Mutating a nanobody against a Daphnia pulex C1q domain-containing protein

The starting design was a 122-residue nanobody that sat against a C1q domain-containing protein from the water flea Daphnia pulex, with CDR2 lying across the target's strands and CDR3 reaching its loops. The structures and outcomes described here are computed predictions that have not been verified by measurement.

Target sequence: MDLRTGKFTAPRKGVYFFSFTGLLEFPSSSSFVYLGVLLYLNGERIGRGLVDAVNTVAGQNGPLTLQSTLNLKSGDEVWVEIDAISSRVELFDDDYHYTHFTGFLLEEEIVASL

Starting nanobody sequence: QVQLVESGGGSVQPGGSLRLSCVVSGYTSSIHGVGWFRQVPGKGLEWVSGILRVYGRTYYADSVKGRFTISQDNAKNTVYLQMNSLKPEDTAMYYCAASEHLSTIGDEYDYWGKGTQVTVSS

A model of the two together, with the target as the first chain:
């Protein structure tokens, strides 16, 4: 998998919700392992997600999620990167579509009731 | 090149405390994980504790949870292991180890110190 998702460009000012999900595969370890993800707004790091474990066995999996609600202006760019310092934890990026990055506008009149 | 130097070992009575230090020098900005290991003569290495520096996450082996605390002082490039309520079975040579990037060899650690001896005896 590439270390970075495609960029979401906000078409208009509003409140947006973003979700990044994936499935991790841990290596075996007698200590600790980790995978970090970074949320960017216009090149600035604004959030992090982390999955970690100790005493893992080969083939052990776990879910990775990162969600955020952001106030954006028209033209603002949002994306997710895998933190380059992560352990040998792998994120599945295959034909089964385990990895998703989605974003949508909450400010629409329907969302305002929540 | 990265170098690790342990200090703070010594002799202490059961129930006592020691604080180990691991000074990391060289390309320290590339060091993301630091761990403590120990070895009793005639036995293999045992992982004791670890810290993921950028995320501030700490990890402990079950045998030391509640008694040992790992911490860091990034201004000094130093990782500490506070060892409280020491037992005779904690007697070992203690090593710090560091990981530069995603592990490609062994158990995630690319660099090792020479060790510091901890002896707990009545």
């Amino acid at each position: 998998m590439d270390l970075r998702t495609g960029k979401f460009t906000a078409p208009r000012k509003g409140v947006y919700f973003f979700s990044f999900t994936g499935l991790l595969e841990f290596p075996s370890s007698s200590s600790f392992v980790y995978l970090g993800v970074l949320l960017y707004l216009n090149g600035e790091r604004i959030g992090r997600g982390l999955v970690d474990a100790v005493n893992t066995v080969a083939g052990q999996n776990g879910p990775l999620t990162l969600q955020s609600t952001l106030n954006l202006k028209s033209g603002d760019e949002v994306w997710v990167e895998i933190d380059a310092i992560s352990s040998r934890v792998e994120l599945f990026d295959d034909d089964y579509h385990y990895t998703h990055f989605t974003g949508f506008l909450l400010e629409e009149e329907i969302v305002a009731s929540l | 090149q990265v170098q690790l130097v342990e200090s703070g070992g010594g002799s202490v009575q059961p129930g006592g405390s020691l604080r180990l230090s691991c000074v990391v020098s060289g390309y320290t900005s590339s060091i993301h994980g630091v761990g403590w290991f120990r070895q009793v003569p005639g036995k293999g290495l045992e992982w004791v504790s670890g810290i993921l520096r950028v995320y501030g996450r700490t990890y402990y082996a079950d045998s030391v949870k509640g008694r040992f605390t790992i911490s860091q002082d990034n201004a000094k490039n130093t990782v500490y292991l506070q060892m409280n309520s020491l037992k005779p079975e904690d007697t070992a040579m203690y090593y710090c180890a560091a990981s530069e990037h995603l592990s490609t060899i062994g158990d995630e650690y690319d660099y090792w110190g020479k060790g510091t001896q901890v002896t707990v005896s009545s």

Residues are numbered sequentially along each chain, not by an antibody scheme. In CDR2, Tyr55, Arg57 and Tyr59 lay around the target's Leu50 and made polar contacts with its Asp52 and Asp83. Framework Trp47 rested on the target's Ser31 and Val54, His32 of CDR1 touched its Ile85, and the CDR3 backbone hydrogen-bonded to its Arg88. Each variant was built on the running best, initially this design, and compared with it.

1. The first variant changed CDR2 arginine 57 to isoleucine, and the running best was the better predicted binder of the two. Isoleucine kept the arginine's packing against the target's Leu50 but could not form its salt bridge with Asp52. That loss probably mattered, although the binder's Val54 and Tyr55 also gave up contacts.

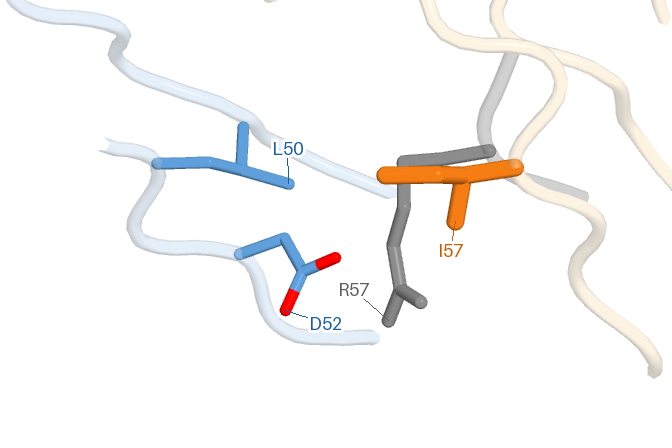
Arginine 57 to isoleucine near the target's Leu50 and Asp52, with the old side chain gray, the new one orange and target residues blue. Each close-up shows one of several predicted models, with close polar atoms joined by dashes; only those that persist from model to model count as bonds in the text.

2. With threonine 104 to glutamate in CDR3, the nanobody was predicted to bind about as tightly as the running best. Threonine had only grazed the target's Arg88, whereas glutamate packed against it, though without a salt bridge. Lost packing at the binder's Leu52 and Tyr55 may have offset any gain, and threonine stayed.

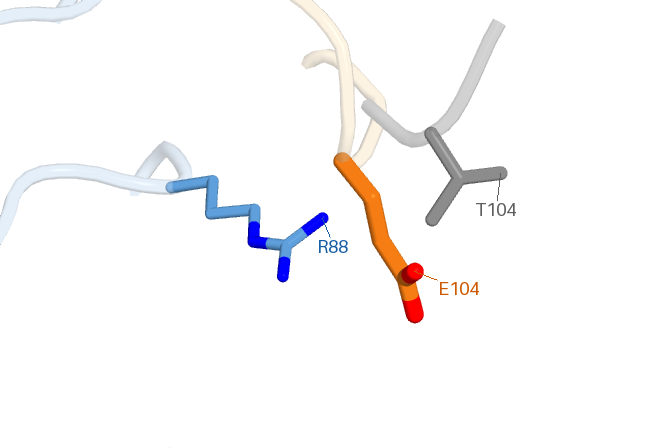
Threonine 104 to glutamate beside the target's Arg88.

3. Changing CDR2 tyrosine 55 to glutamine and CDR3 glycine 106 to arginine left the running best far ahead in predicted binding. Tyr55 had packed against the target's Gly36, Arg48, Leu50 and Ile85 and hydrogen-bonded to Asp83, while the Gly106 backbone had bonded to the target's Arg88. The variant could not be placed reliably on the target, so there were no new contacts to interpret, and neither mutation could be blamed alone.

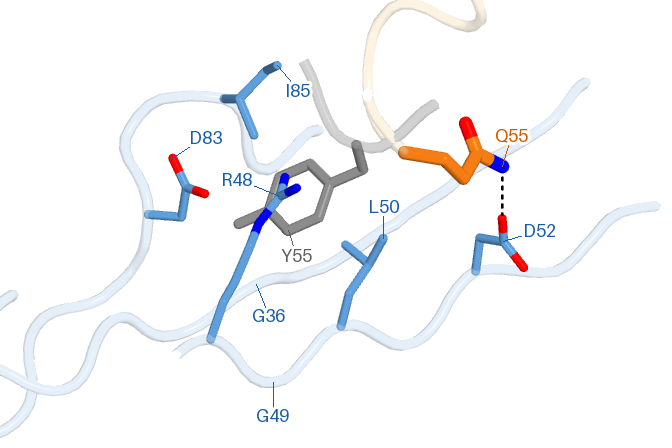
Tyrosine 55 to glutamine, with the target's Gly36, Arg48, Leu50, Asp83 and Ile85.

4. The variant with CDR2 valine 54 to serine and CDR3 isoleucine 105 to aspartate was expected to bind more strongly than the running best. Serine kept valine's backbone hydrogen bond to the target's Arg48 but dropped its packing on Ile85. Position 105 stayed peripheral, brushing the target's Ser87 instead of Arg88, and the binder's Trp47 gained contact with the target's Ser30. Polar residues may suit these lightly packed positions, but their effects were not separated. Both were carried forward.

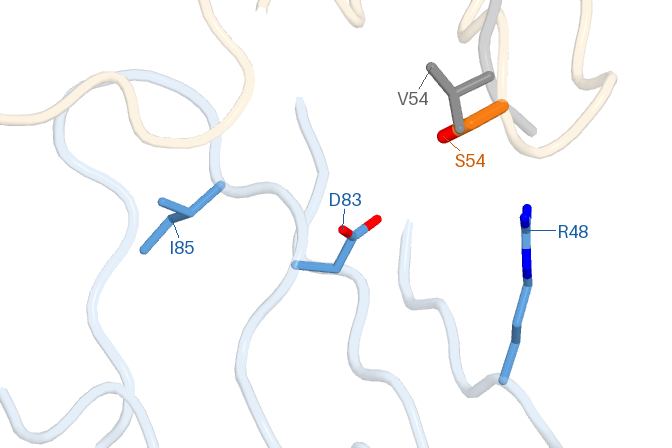
Valine 54 to serine near the target's Arg48, Asp83 and Ile85.

5. Carrying serine 103 to glycine and tyrosine 109 to phenylalanine, both in CDR3, the nanobody had better predicted binding than the running best. Position 103 by now bonded backbone to backbone with the target's Ile85, and glycine preserved this. Tyr109 had only skimmed the target's Ser31 and Phe32, whereas phenylalanine packed against Phe32. That aromatic contact was a plausible benefit, though glycine's flexibility could also have helped. The pair entered the running best.

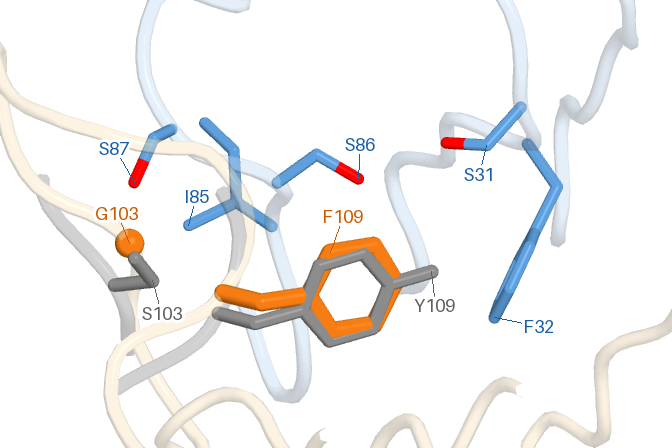
Serine 103 to glycine and tyrosine 109 to phenylalanine, with the target's Ser31, Phe32 and Ile85.

6. CDR2 tyrosine 55 to glycine was assessed next, and it greatly underperformed the running best in predicted binding. The tyrosine had packed against the target's Gly36, Arg48 and Leu50 and hydrogen-bonded to Asp83 and the Val37 backbone. Glycine held no stable contact, and the binder's Ser54 and His101 lost interactions too. A broad ring with a polar tip appeared to anchor this region, consistent with variant 3.

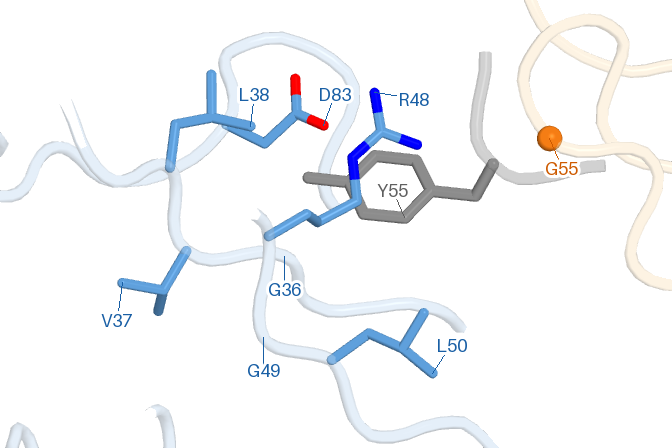
Tyrosine 55 to glycine, with the target's Gly36, Val37, Arg48, Leu50 and Asp83.

7. Between the running best and a variant with CDR1 histidine 32 to alanine, the better predicted binder was the variant. Histidine had packed against the target's Tyr34 and Ala84, which alanine hardly reached. Reduced contact did not explain the gain, but the polar ring may have been a poor match for this largely nonpolar spot. Alanine was retained.

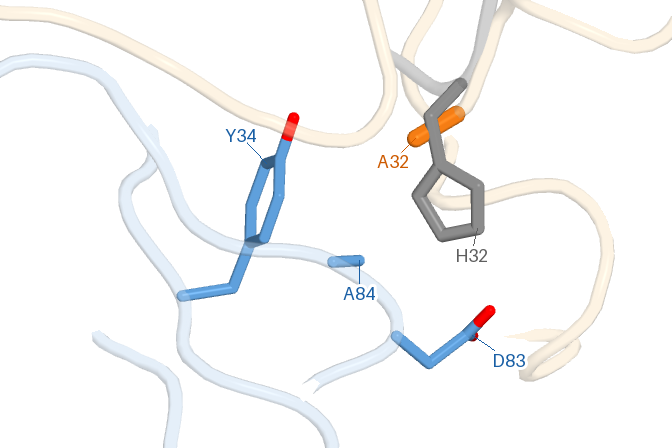
Histidine 32 to alanine beside the target's Tyr34 and Ala84.

8. For CDR3 aspartate 105 to asparagine, predicted binding was about as tight as that of the running best. Both residues made only glancing contact with the target's Arg88, suggesting that the negative charge contributed little here. Aspartate remained.

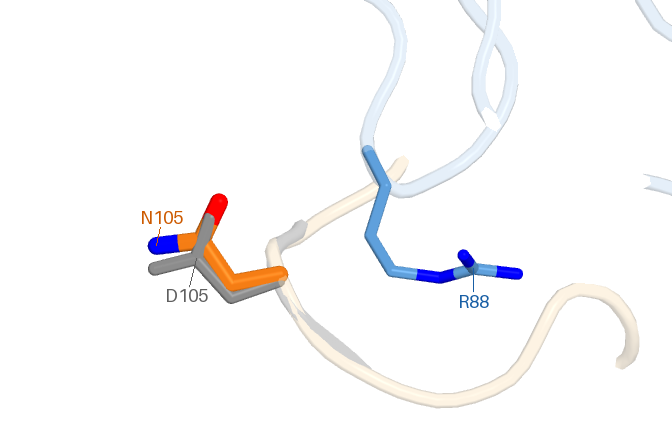
Aspartate 105 to asparagine near the target's Arg88.

9. Changing CDR1 alanine 32 to isoleucine roughly matched the running best in predicted binding. Isoleucine restored packing on the target's Tyr34 and Ala84, while the binder's His101 and Leu102 gained contacts with the target's Asp83 and Ile85, respectively. The added contact brought no evident benefit, so alanine stayed. The result also suggested that size alone had not been histidine's drawback.

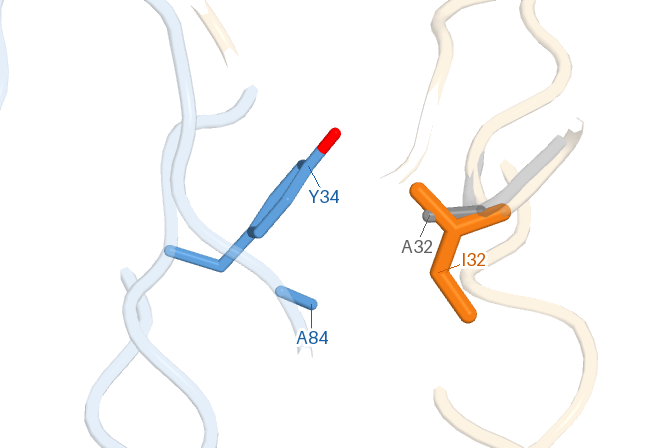
Alanine 32 to isoleucine beside the target's Tyr34 and Ala84.

10. The nanobody with CDR2 glycine 50 to proline was expected to bind far less strongly than the running best. Proline pressed against the target's Phe32, which glycine had just brushed, and the binder shifted. Its Trp47 and Asp62 found new hydrogen bonds, but Leu52 lost the target's Leu50, Ser99 its bond to Tyr34, and His101 its bond to the Asp83 backbone. Proline's bulk or rigid backbone probably disturbed the fit.

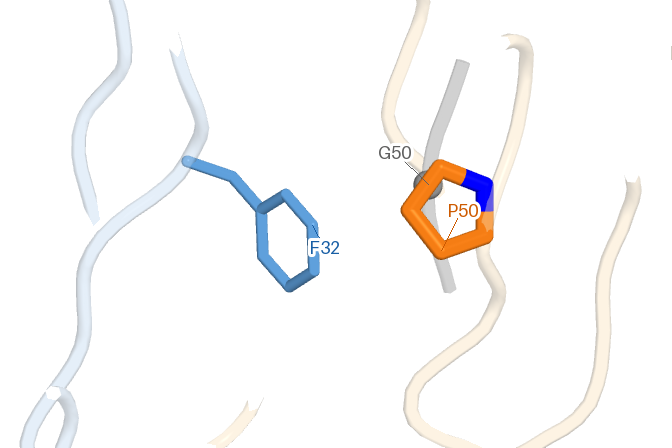
Glycine 50 to proline beside the target's Phe32.

11. Carrying CDR1 alanine 32 to glycine, the nanobody was predicted to bind much like the running best. The faint contact with the target's Tyr34 persisted and that with Ala84 disappeared, while the binder's Leu102 traded the target's Leu3 for Ile85. Alanine was kept. With glycine, alanine and isoleucine all comparable, the earlier gain seemed to come from removing histidine.

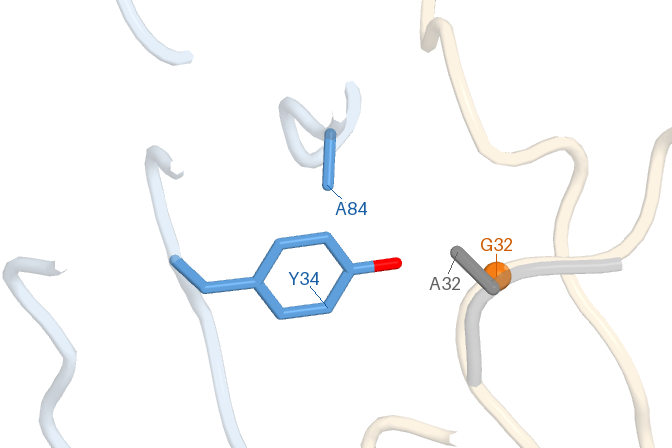
Alanine 32 to glycine near the target's Tyr34 and Ala84.

12. Serine 99 to methionine and glycine 106 to arginine were assessed together in CDR3, and the variant underperformed the running best in predicted binding. Methionine replaced serine's hydrogen bond to the target's Tyr34 with packing on Phe32 and Tyr34. Arginine lost glycine's backbone bond to the target's Arg88 and lay loosely by Ser87 and Arg88, bringing like charges together. Either mutation could have been responsible.

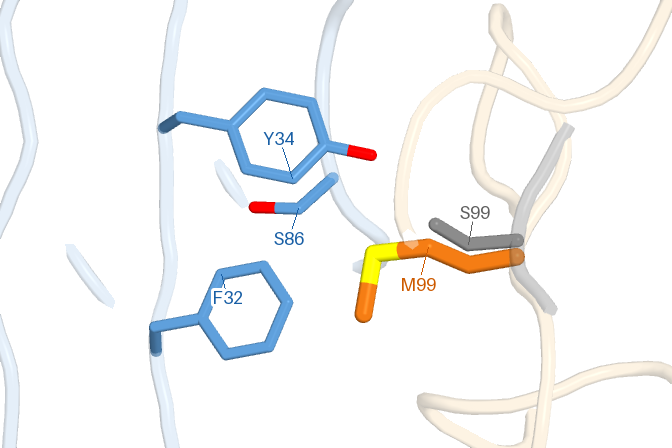
Serine 99 to methionine, with the target's Phe32, Tyr34 and Ser86.

13. Between the running best and a variant with CDR3 leucine 102 to isoleucine, neither was the better predicted binder. Leucine had packed against the target's Leu3, and isoleucine packed against Ile85 instead. One hydrophobic contact apparently served as well as the other, and leucine remained.

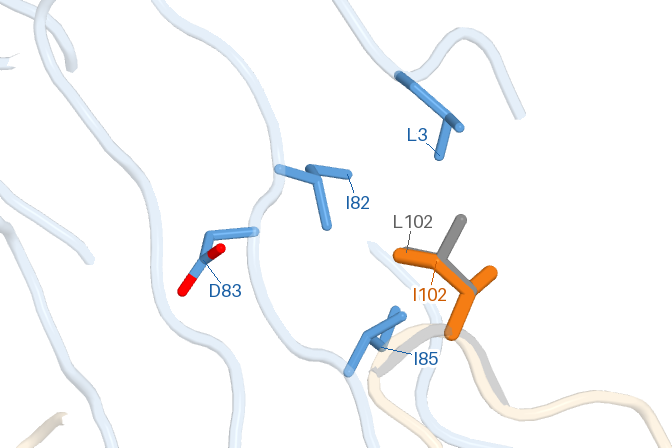
Leucine 102 to isoleucine, with the target's Leu3 and Ile85.

14. With valine 34 to tryptophan and glycine 35 to tyrosine in CDR1, the nanobody was predicted to bind far more loosely than the running best. Both original residues had lightly touched the target's Phe32. Tyrosine packed against it, tryptophan found no lasting target contact, and the binder moved. Its Tyr55 and His101 gained packing on the target's Ile85, but hydrogen bonds from Ser99 and His101 broke. Together, the large rings probably overcrowded the site.

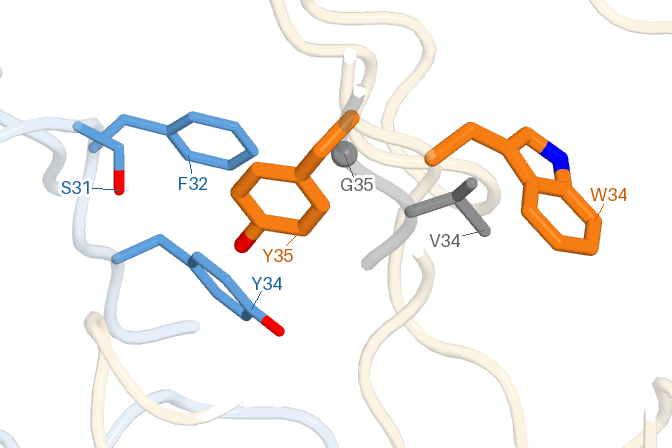
Valine 34 to tryptophan and glycine 35 to tyrosine, with the target's Ser31, Phe32 and Tyr34.

15. Changing CDR1 glycine 35 to leucine left the running best as the better predicted binder. Leucine turned a marginal contact with the target's Phe32 into packing, but the binder's Trp47 lost the target's Val54, and its Thr104 and Gly106 lost their backbone bonds to Arg88. As with tyrosine, bulk here seemed to cost contacts elsewhere.

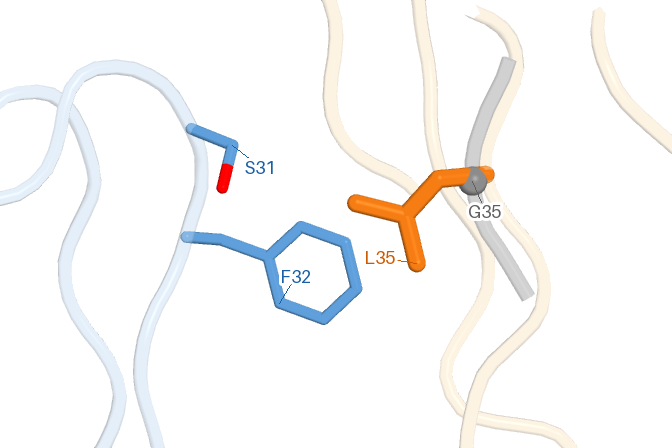
Glycine 35 to leucine beside the target's Ser31 and Phe32.

16. The variant with aspartate 105 to tyrosine and glutamate 108 to tyrosine, both in CDR3, was expected to bind less strongly than the running best. Asp105 had been peripheral, but Glu108 had hydrogen-bonded to the target's Ser29 and Ser31 and formed a salt bridge with Arg88. Both tyrosines merely grazed the target's Ser87, and nearby backbone bonds were lost or redirected. Losing the glutamate was the likelier cause, though it was not tested alone.

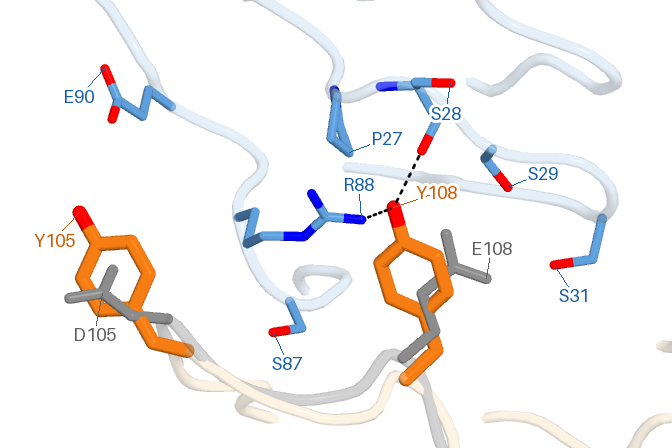
Aspartate 105 to tyrosine and glutamate 108 to tyrosine, with the target's Ser29, Ser31, Ser87 and Arg88.

17. Carrying CDR2 tyrosine 59 to lysine, the nanobody had far worse predicted binding than the running best. Lysine still packed against the target's Phe32, Asp52 and Val54 and replaced the hydrogen bond to Asp52 with a salt bridge, while the binder's Trp47 lost the target's Ser30. These changes hardly explained so large a drop. A flexible, charged chain may have been a poor substitute for a flat ring on this partly hydrophobic surface.

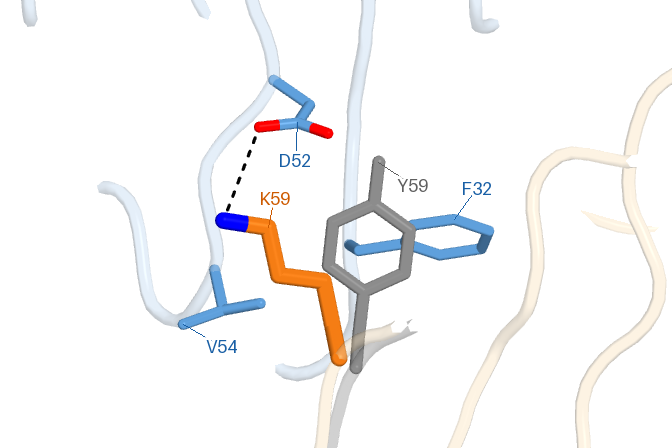
Tyrosine 59 to lysine, with the target's Phe32, Asp52 and Val54.

The best design overall was variant 7, which was predicted to bind far better than the start, with a confidently modelled interface. It combined histidine 32 to alanine, valine 54 to serine, serine 103 to glycine, isoleucine 105 to aspartate and tyrosine 109 to phenylalanine.

Final nanobody sequence: QVQLVESGGGSVQPGGSLRLSCVVSGYTSSIAGVGWFRQVPGKGLEWVSGILRSYGRTYYADSVKGRFTISQDNAKNTVYLQMNSLKPEDTAMYYCAASEHLGTDGDEFDYWGKGTQVTVSS

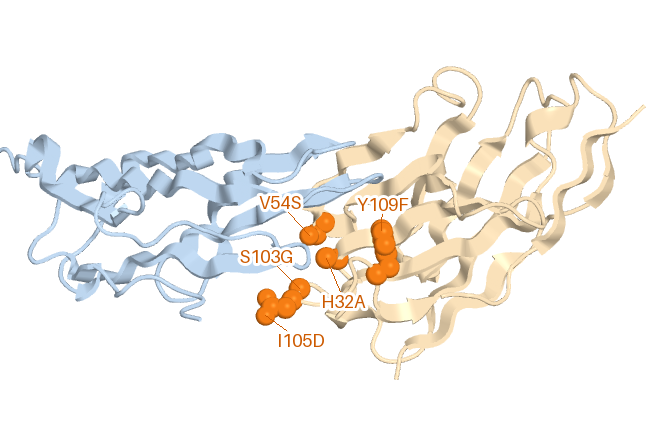
The final complex, with the target pale blue, the nanobody pale orange and side chains that differ from the start as orange spheres.

Against this target, the predictions favored tyrosines at binder positions 55 and 59, which combined broad packing with hydrogen bonds to the target's Asp83 and Asp52, and arginine at 57 for its salt bridge to Asp52. The binder's Trp47 and Phe109 supplied aromatic packing on the target's Phe32. CDR3 attached along the target's Ile85 to Arg88 largely through backbone hydrogen bonds. Evidence from paired mutations also supported keeping Ser99 for the target's Tyr34, Gly106 beside its Arg88, and Glu108 for its Arg88 and loop serines.

Binder positions 32, 102, 104 and 105 tolerated some variation, although histidine at 32 was disfavored. The predictions argued against replacing either CDR2 tyrosine, even for a new salt bridge, and favored leaving glycines 35 and 50 in place, since added packing on the target's Phe32 from those positions came at the expense of the surrounding interface.